# A nanobody against a Sel1 repeat protein

The target is a Sel1 repeat-containing protein from Stenotrophomonas, or possibly one domain of it. The site is a mostly helical surface that mixes hydrophobic and aromatic side chains with acidic ones.

Target sequence: MNLPTQMTTVFERLLNDGQITAALEHIRAHLDSDSGEAVFLAAHLSISGETSEVFEEHSIRQLRAAAAKSYAPAILQLGMRYLFGDSVEIDVARAATCFKSAAEAGYPPAMYEYGLALLHGKGVKQARTEARAWIRRAAEGGDETAQEFVLAYGLMHAGD

Starting nanobody: QVQLVESGGGLVQAGGSLRLSCAASGYTGIIMGNGWYRQAPGKERELVAGIRSSSGSTYYADSVKGRFTISRDNAKNTVYLQMNSLKPEDTAVYYCAAKSLLQPNKRYWGQGTQVTVSS

Predicted starting complex, target first:
Amino acid sequence: MNLPTQMTTVFERLLNDGQITAALEHIRAHLDSDSGEAVFLAAHLSISGETSEVFEEHSIRQLRAAAAKSYAPAILQLGMRYLFGDSVEIDVARAATCFKSAAEAGYPPAMYEYGLALLHGKGVKQARTEARAWIRRAAEGGDETAQEFVLAYGLMHAGD
Amino acid sequence: QVQLVESGGGLVQAGGSLRLSCAASGYTGIIMGNGWYRQAPGKERELVAGIRSSSGSTYYADSVKGRFTISRDNAKNTVYLQMNSLKPEDTAVYYCAAKSLLQPNKRYWGQGTQVTVSS
Repeated sequence: MNLPTQMTTVFERLLNDGQITAALEHIRAHLDSDSGEAVFLAAHLSISGETSEVFEEHSIRQLRAAAAKSYAPAILQLGMRYLFGDSVEIDVARAATCFKSAAEAGYPPAMYEYGLALLHGKGVKQARTEARAWIRRAAEGGDETAQEFVLAYGLMHAGD
Repeated sequence: QVQLVESGGGLVQAGGSLRLSCAASGYTGIIMGNGWYRQAPGKERELVAGIRSSSGSTYYADSVKGRFTISRDNAKNTVYLQMNSLKPEDTAVYYCAAKSLLQPNKRYWGQGTQVTVSS
């Protein structure tokens, strides 16, 4: 499975309710089966007594593991880390490759990020027509940022 | 769910300043970034300013560059919009939004705060 399921929805709800132990229990059986989604969710839990440096080392390792299982949200987040240098050296070309891979897997937030990379030529050759197509697909797929981009872009060009 | 509470809206004369605040509650370790949006009467909601959690990178709409500043206080889980040199066209309802790292295709929204700039 390379896209989020109800596991993610329930996990986030439990975290928002302050139920960290219940959130971990919710994914535990899927961690035992090495699910990419479960590994990705676990990457966001800090362990009691852990320094932020130790947490970041574990988190990036789990993100890489989930991405290796083709879990698109993990691939996207890894790409964002390469784009901004979060616990890795900045590598805009690798960021764009990650965005493309997650976008091709059908993940609307990644379609938006890949579209932006193409629009601005960041880590990939600028391709404005392709960029707009990816952003439209992200919007059709339910990405709210992409939906607002399409409306704003359309309004800016409506008088052309 | 993550809850966002805005404050700081009000009435102000043109040329004046306001500072909007957006306090987040819930498990904030999964917040990817925050944005301020506004919706003026008869217009569509537009992104005004954004800030990414990890890098602190910011975005500003052209209409507010140089006048508005977005910032974040990590200790308080609060994002601010400092609005200077206000103009009547800045009159709108201002909304805070946040994106989750886990479900970034959707956003959490605050209730909105009214900003009115009189001439």

Residues are numbered sequentially along each chain, not by an antibody convention. All structures and effects described here are computed, and none has been confirmed by experiment. Each variant is compared with the parent, the best design up to that point.

## Asn105Ser

Asn105Ser, in CDR3, gives a predicted gain. The asparagine rests against target Pro109 and Asp143. Serine gives up the proline contact but hydrogen-bonds to Asp143, while keeping the backbone hydrogen bond with target Glu144. A short hydroxyl side chain seems well matched to the nearby carboxylate. The variant becomes the parent.

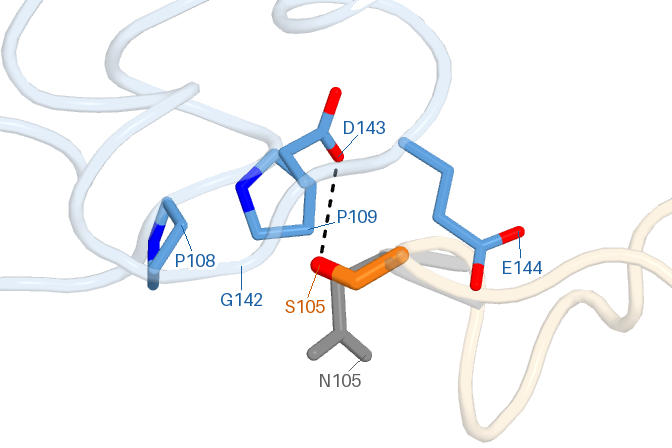
Asn105Ser beside target Pro109, Asp143 and Glu144, with the old side chain in gray, the new one in orange and target residues in blue. Throughout, dashed lines are the polar contacts of just the one model drawn; a bond that most other predictions lack is treated as absent in the text.

## Arg52Trp

Arg52Trp, in CDR2, leaves computed binding about level. Arginine lies against target Phe84 and forms a salt bridge with Glu113. Tryptophan keeps Phe84 and adds Met80, so the extra hydrophobic contact may simply offset the lost charge pair. Arg52 stays.

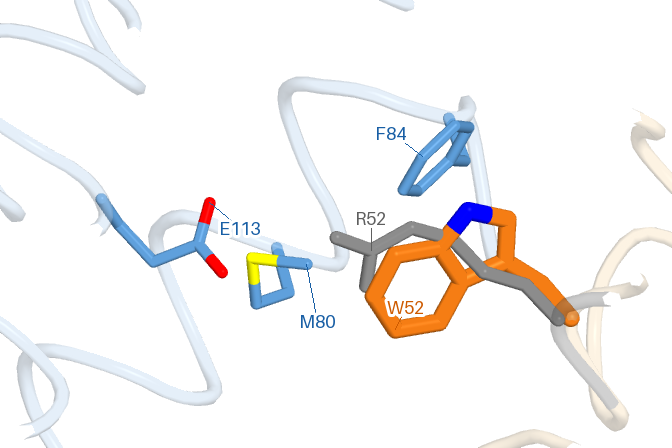
Arg52Trp with target Met80, Phe84 and Glu113.

## Lys106Arg

The predicted effect of Lys106Arg, in CDR3, is neutral. Both side chains are long and positively charged, and both lean on target Glu144. The parent is unchanged.

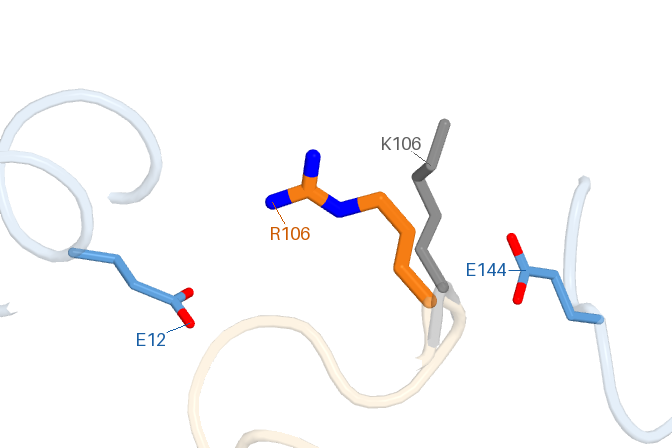
Lys106Arg with target Glu12 and Glu144.

## Tyr27Gly

With Tyr27Gly, in CDR1, computed binding goes down. Tyrosine packs against target Leu15 and Ile20 and hydrogen-bonds to the backbone of His44 and Ser46. Glycine, with no side chain, can do neither and only grazes target Asn16. Tyr27 is retained.

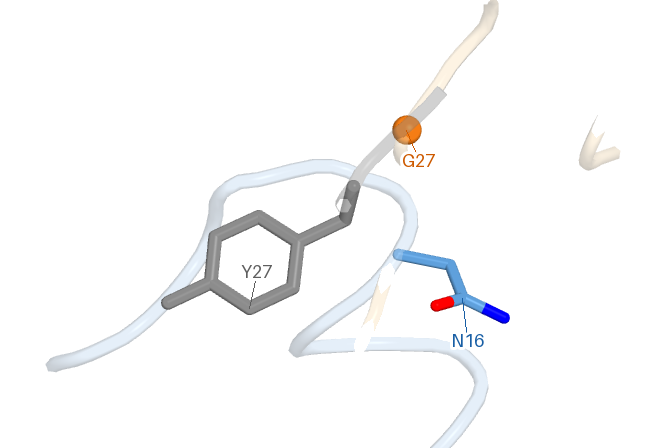
Tyr27Gly near target Asn16, with the old binder superimposed on the new pose.

## Ser100Arg

Ser100Arg, in CDR3, brings a large predicted loss. Serine hydrogen-bonds to target Glu12, and arginine might seem a natural partner for that acid. The variant cannot be placed reliably on the target, however, so its contacts are unknown. One possibility is that the long side chain lacks room. The mutation is dropped.

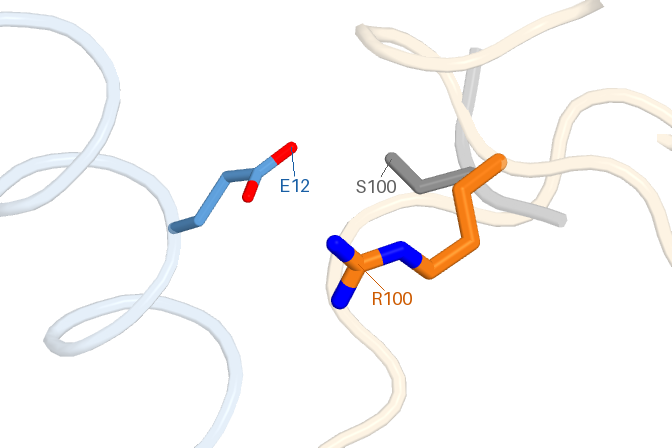
Ser100Arg with target Glu12.

## Gly29Arg

Computed binding goes up with Gly29Arg, in CDR1. Glycine has no stable contact, whereas arginine reaches target Phe55. Its aliphatic stem and flat, charged tip both suit an aromatic ring, which plausibly outweighs the contacts lost between binder Leu101 and target His44 and between binder Lys106 and target Glu144. Arg29 is carried forward.

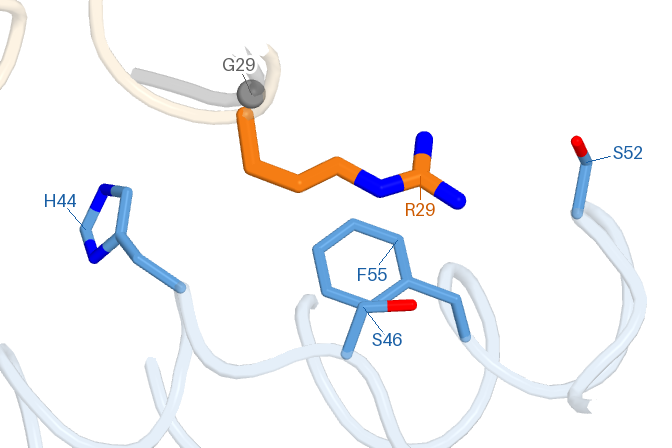
Gly29Arg with target His44, Ser46 and Phe55.

## Leu101Val + Tyr108Ala

The CDR3 pair Leu101Val + Tyr108Ala has a positive predicted effect. Leu101 offers a backbone hydrogen bond to target Gln77, while the more compact valine packs against both Gln77 and His44. Alanine gives up the hydrogen bond from Tyr108 to target Glu12. Elsewhere, binder Arg52 shifts its salt bridge from target Glu113 to Asp86.

Valine may fit more snugly, but neither mutation is tested alone, so the credit cannot be assigned. Both enter the parent.

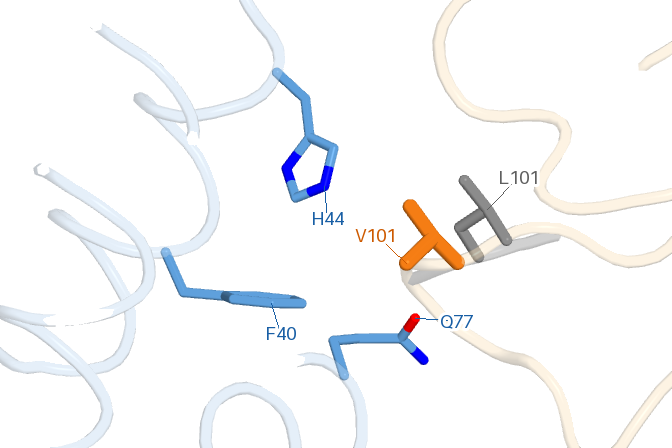
Leu101Val with target Phe40, His44 and Gln77.

## Ile30Leu

Ile30Leu, in CDR1, yields a predicted gain. Both isomers sit against target Glu12 and His44, so their partners alone do not explain the difference. Binder Tyr27 now also packs against target Asn16, although Arg52 loses its salt bridge with Asp86. Moving the branch point away from the backbone may let CDR1 settle better. Leu30 is kept.

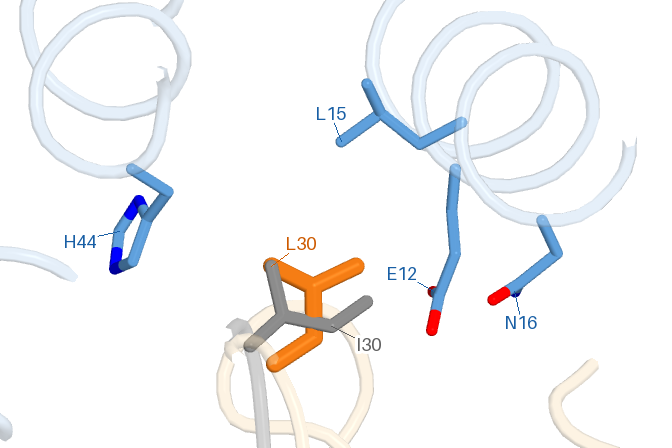
Ile30Leu with target Glu12, Leu15, Asn16 and His44.

## Arg29Gly + Ser53Gly

For Arg29Gly in CDR1 together with Ser53Gly in CDR2, the predicted effect is negative. Removing the arginine removes its contact with target Phe55. Ser53 has no stable partner, and its replacement only brushes target Asp86. CDR2 picks up contacts nearby, but binder Leu102 leaves target His44 and binder Arg107 loses its salt bridge with Glu144.

The result agrees with the earlier benefit of Arg29, though Ser53Gly may contribute. Neither mutation is kept.

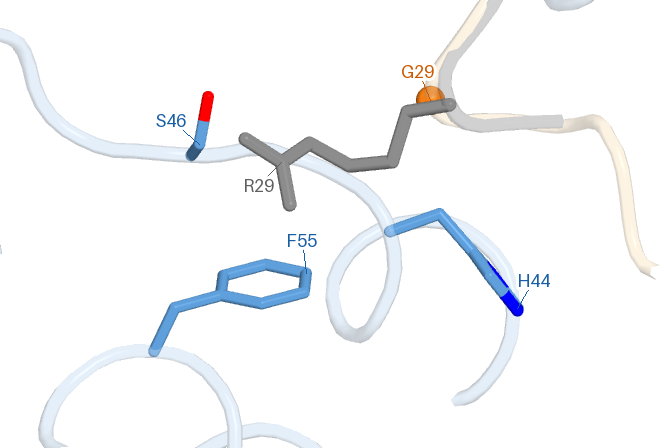
Arg29Gly with target His44, Ser46 and Phe55.

## Tyr27Ser

Computed binding falls sharply with Tyr27Ser. Serine still touches target Leu15 and Asn16 and hydrogen-bonds to the latter, but it loses Ile20 and the bonds to the His44 and Ser46 backbone. Binder Leu30 also comes away from target Glu12. A hydroxyl apparently cannot stand in for tyrosine without the ring that extends its reach. The parent stands.

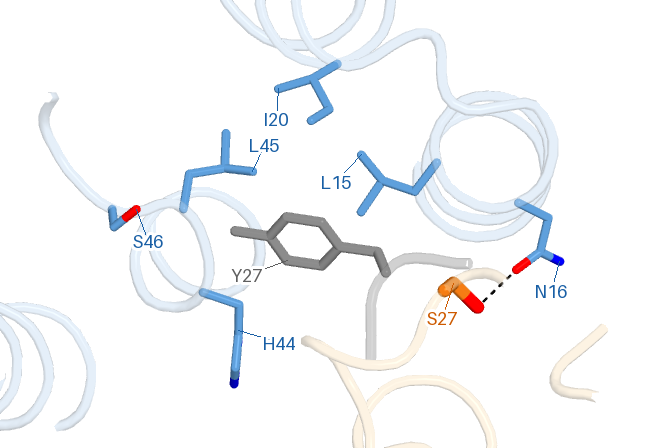
Tyr27Ser with target Leu15, Asn16, Ile20, His44 and Ser46.

## Leu30Val

Leu30Val produces a predicted loss. Leucine packs against target Glu12 and His44, while the shorter valine only skims Leu15 and His44. Binder Tyr27 loses its hold on target Asn16, and binder Leu102 loses target Phe40. Valine, like isoleucine, branches next to the backbone, so both shape and length may favor leucine. Leu30 remains.

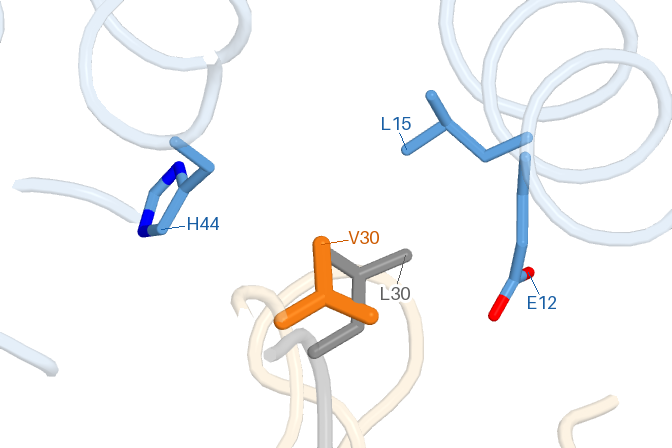
Leu30Val with target Glu12, Leu15 and His44.

## Lys106His

Lys106His makes no appreciable difference to computed binding. Histidine keeps the contact with target Glu144 and adds a hydrogen bond to it. That bond may do no more than compensate for giving up lysine's positive charge. Lys106 stays.

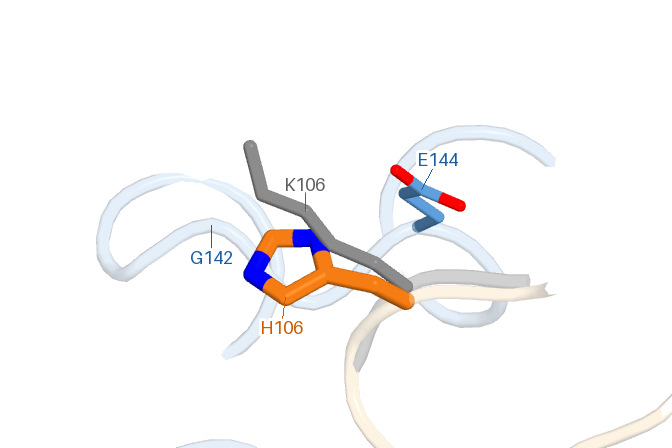
Lys106His with target Gly142 and Glu144.

## Tyr27Leu + Arg29Leu

A large predicted loss follows Tyr27Leu + Arg29Leu, both in CDR1. Leu27 covers target Leu15 and Asn16 but misses Ile20, and its side chain cannot hydrogen-bond to the His44 and Ser46 backbone. Leu29 does not hold the contact with target Phe55. Binder Leu30 and Ser100 also lose target Glu12.

Hydrophobic character alone seems insufficient here, although the two effects cannot be separated. The variant is set aside.

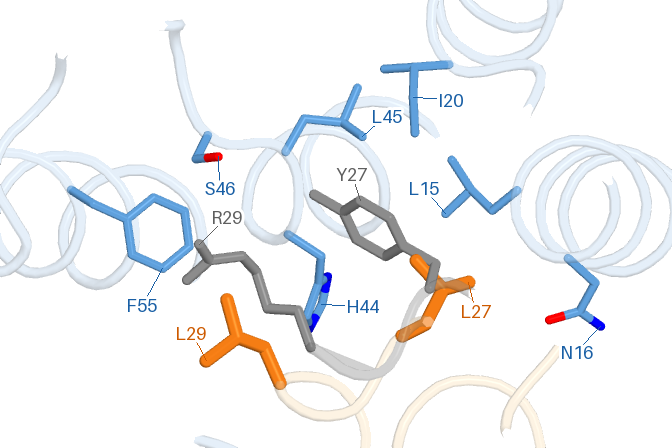
Tyr27Leu + Arg29Leu with target Leu15, Asn16, Ile20, His44, Ser46 and Phe55.

## Arg52Tyr

Computed binding holds steady with Arg52Tyr. In this parent, arginine lies on target Phe84 without a salt bridge. Tyrosine adds Met80, as tryptophan does, yet gains nothing overall, which suggests that extra packing here is worth little. Arg52 is retained.

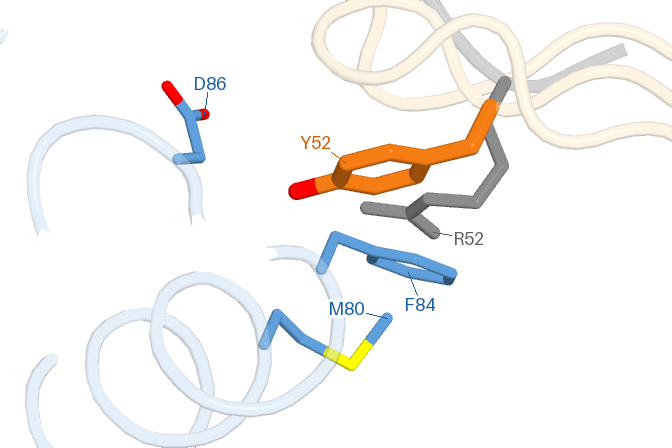
Arg52Tyr with target Met80, Phe84 and Asp86.

## Tyr27His

The predicted effect of Tyr27His is strongly negative. Histidine keeps a ring against target Leu15 and Ile20, but it hydrogen-bonds to the backbone of Leu15 in place of His44 and Ser46. Binder Leu30 and Ser100 lose target Glu12, and binder Leu102 loses target Phe40. The smaller ring probably cannot span the distance that tyrosine does. Tyr27 stays.

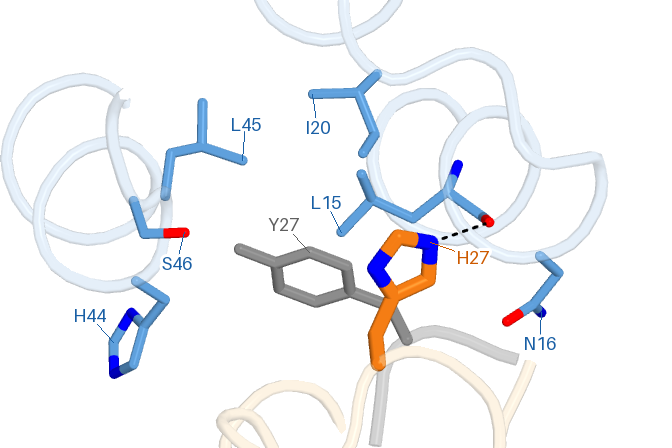
Tyr27His with target Leu15, Asn16, Ile20, His44 and Ser46.

## The resulting design

The best design carries Gly29Arg + Ile30Leu + Leu101Val + Asn105Ser + Tyr108Ala. Its predicted binding is far better than that of the starting nanobody, and its interface is modelled with confidence.

Final sequence: QVQLVESGGGLVQAGGSLRLSCAASGYTRLIMGNGWYRQAPGKERELVAGIRSSSGSTYYADSVKGRFTISRDNAKNTVYLQMNSLKPEDTAVYYCAAKSVLQPSKRAWGQGTQVTVSS

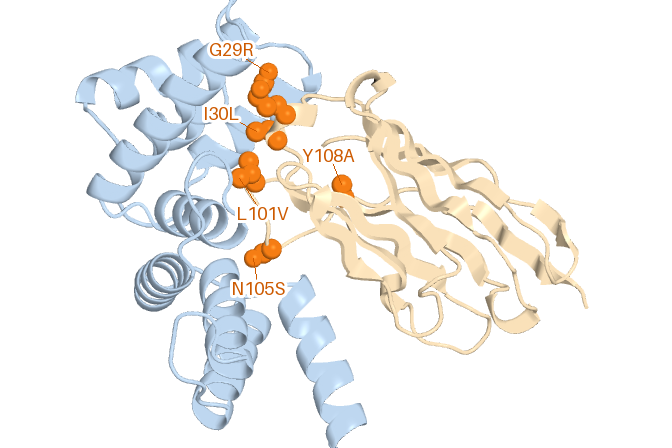
The final complex, with the target in pale blue, the binder in pale orange and the side chains that differ from the start as orange spheres.

## What this target asks of a binder

In CDR1, the predictions favor tyrosine at position 27, joining hydrophobic contact at target Leu15 and Ile20 with hydrogen bonds to the His44 and Ser46 backbone. They also favor arginine at 29, against target Phe55, and leucine at 30, against Glu12 and His44.

In CDR3, they favor small hydroxyl side chains beside the target's acids: Ser100 at Glu12 and Ser105 at Asp143. Val101 fits against target His44 and Gln77, though it is tested only alongside Ala108. Binder Leu102 rests among target Phe11, Phe40 and Leu41, and binder Arg107 pairs with Glu144 and Glu148; neither is varied, so their importance is inferred from contacts alone.

Position 52 accepts arginine, tryptophan or tyrosine, and position 106 accepts lysine, arginine or histidine, with no clear predicted preference. The changes to avoid are a smaller side chain at 27, glycine at 29, valine or isoleucine at 30, and arginine at 100, despite the acid beside it.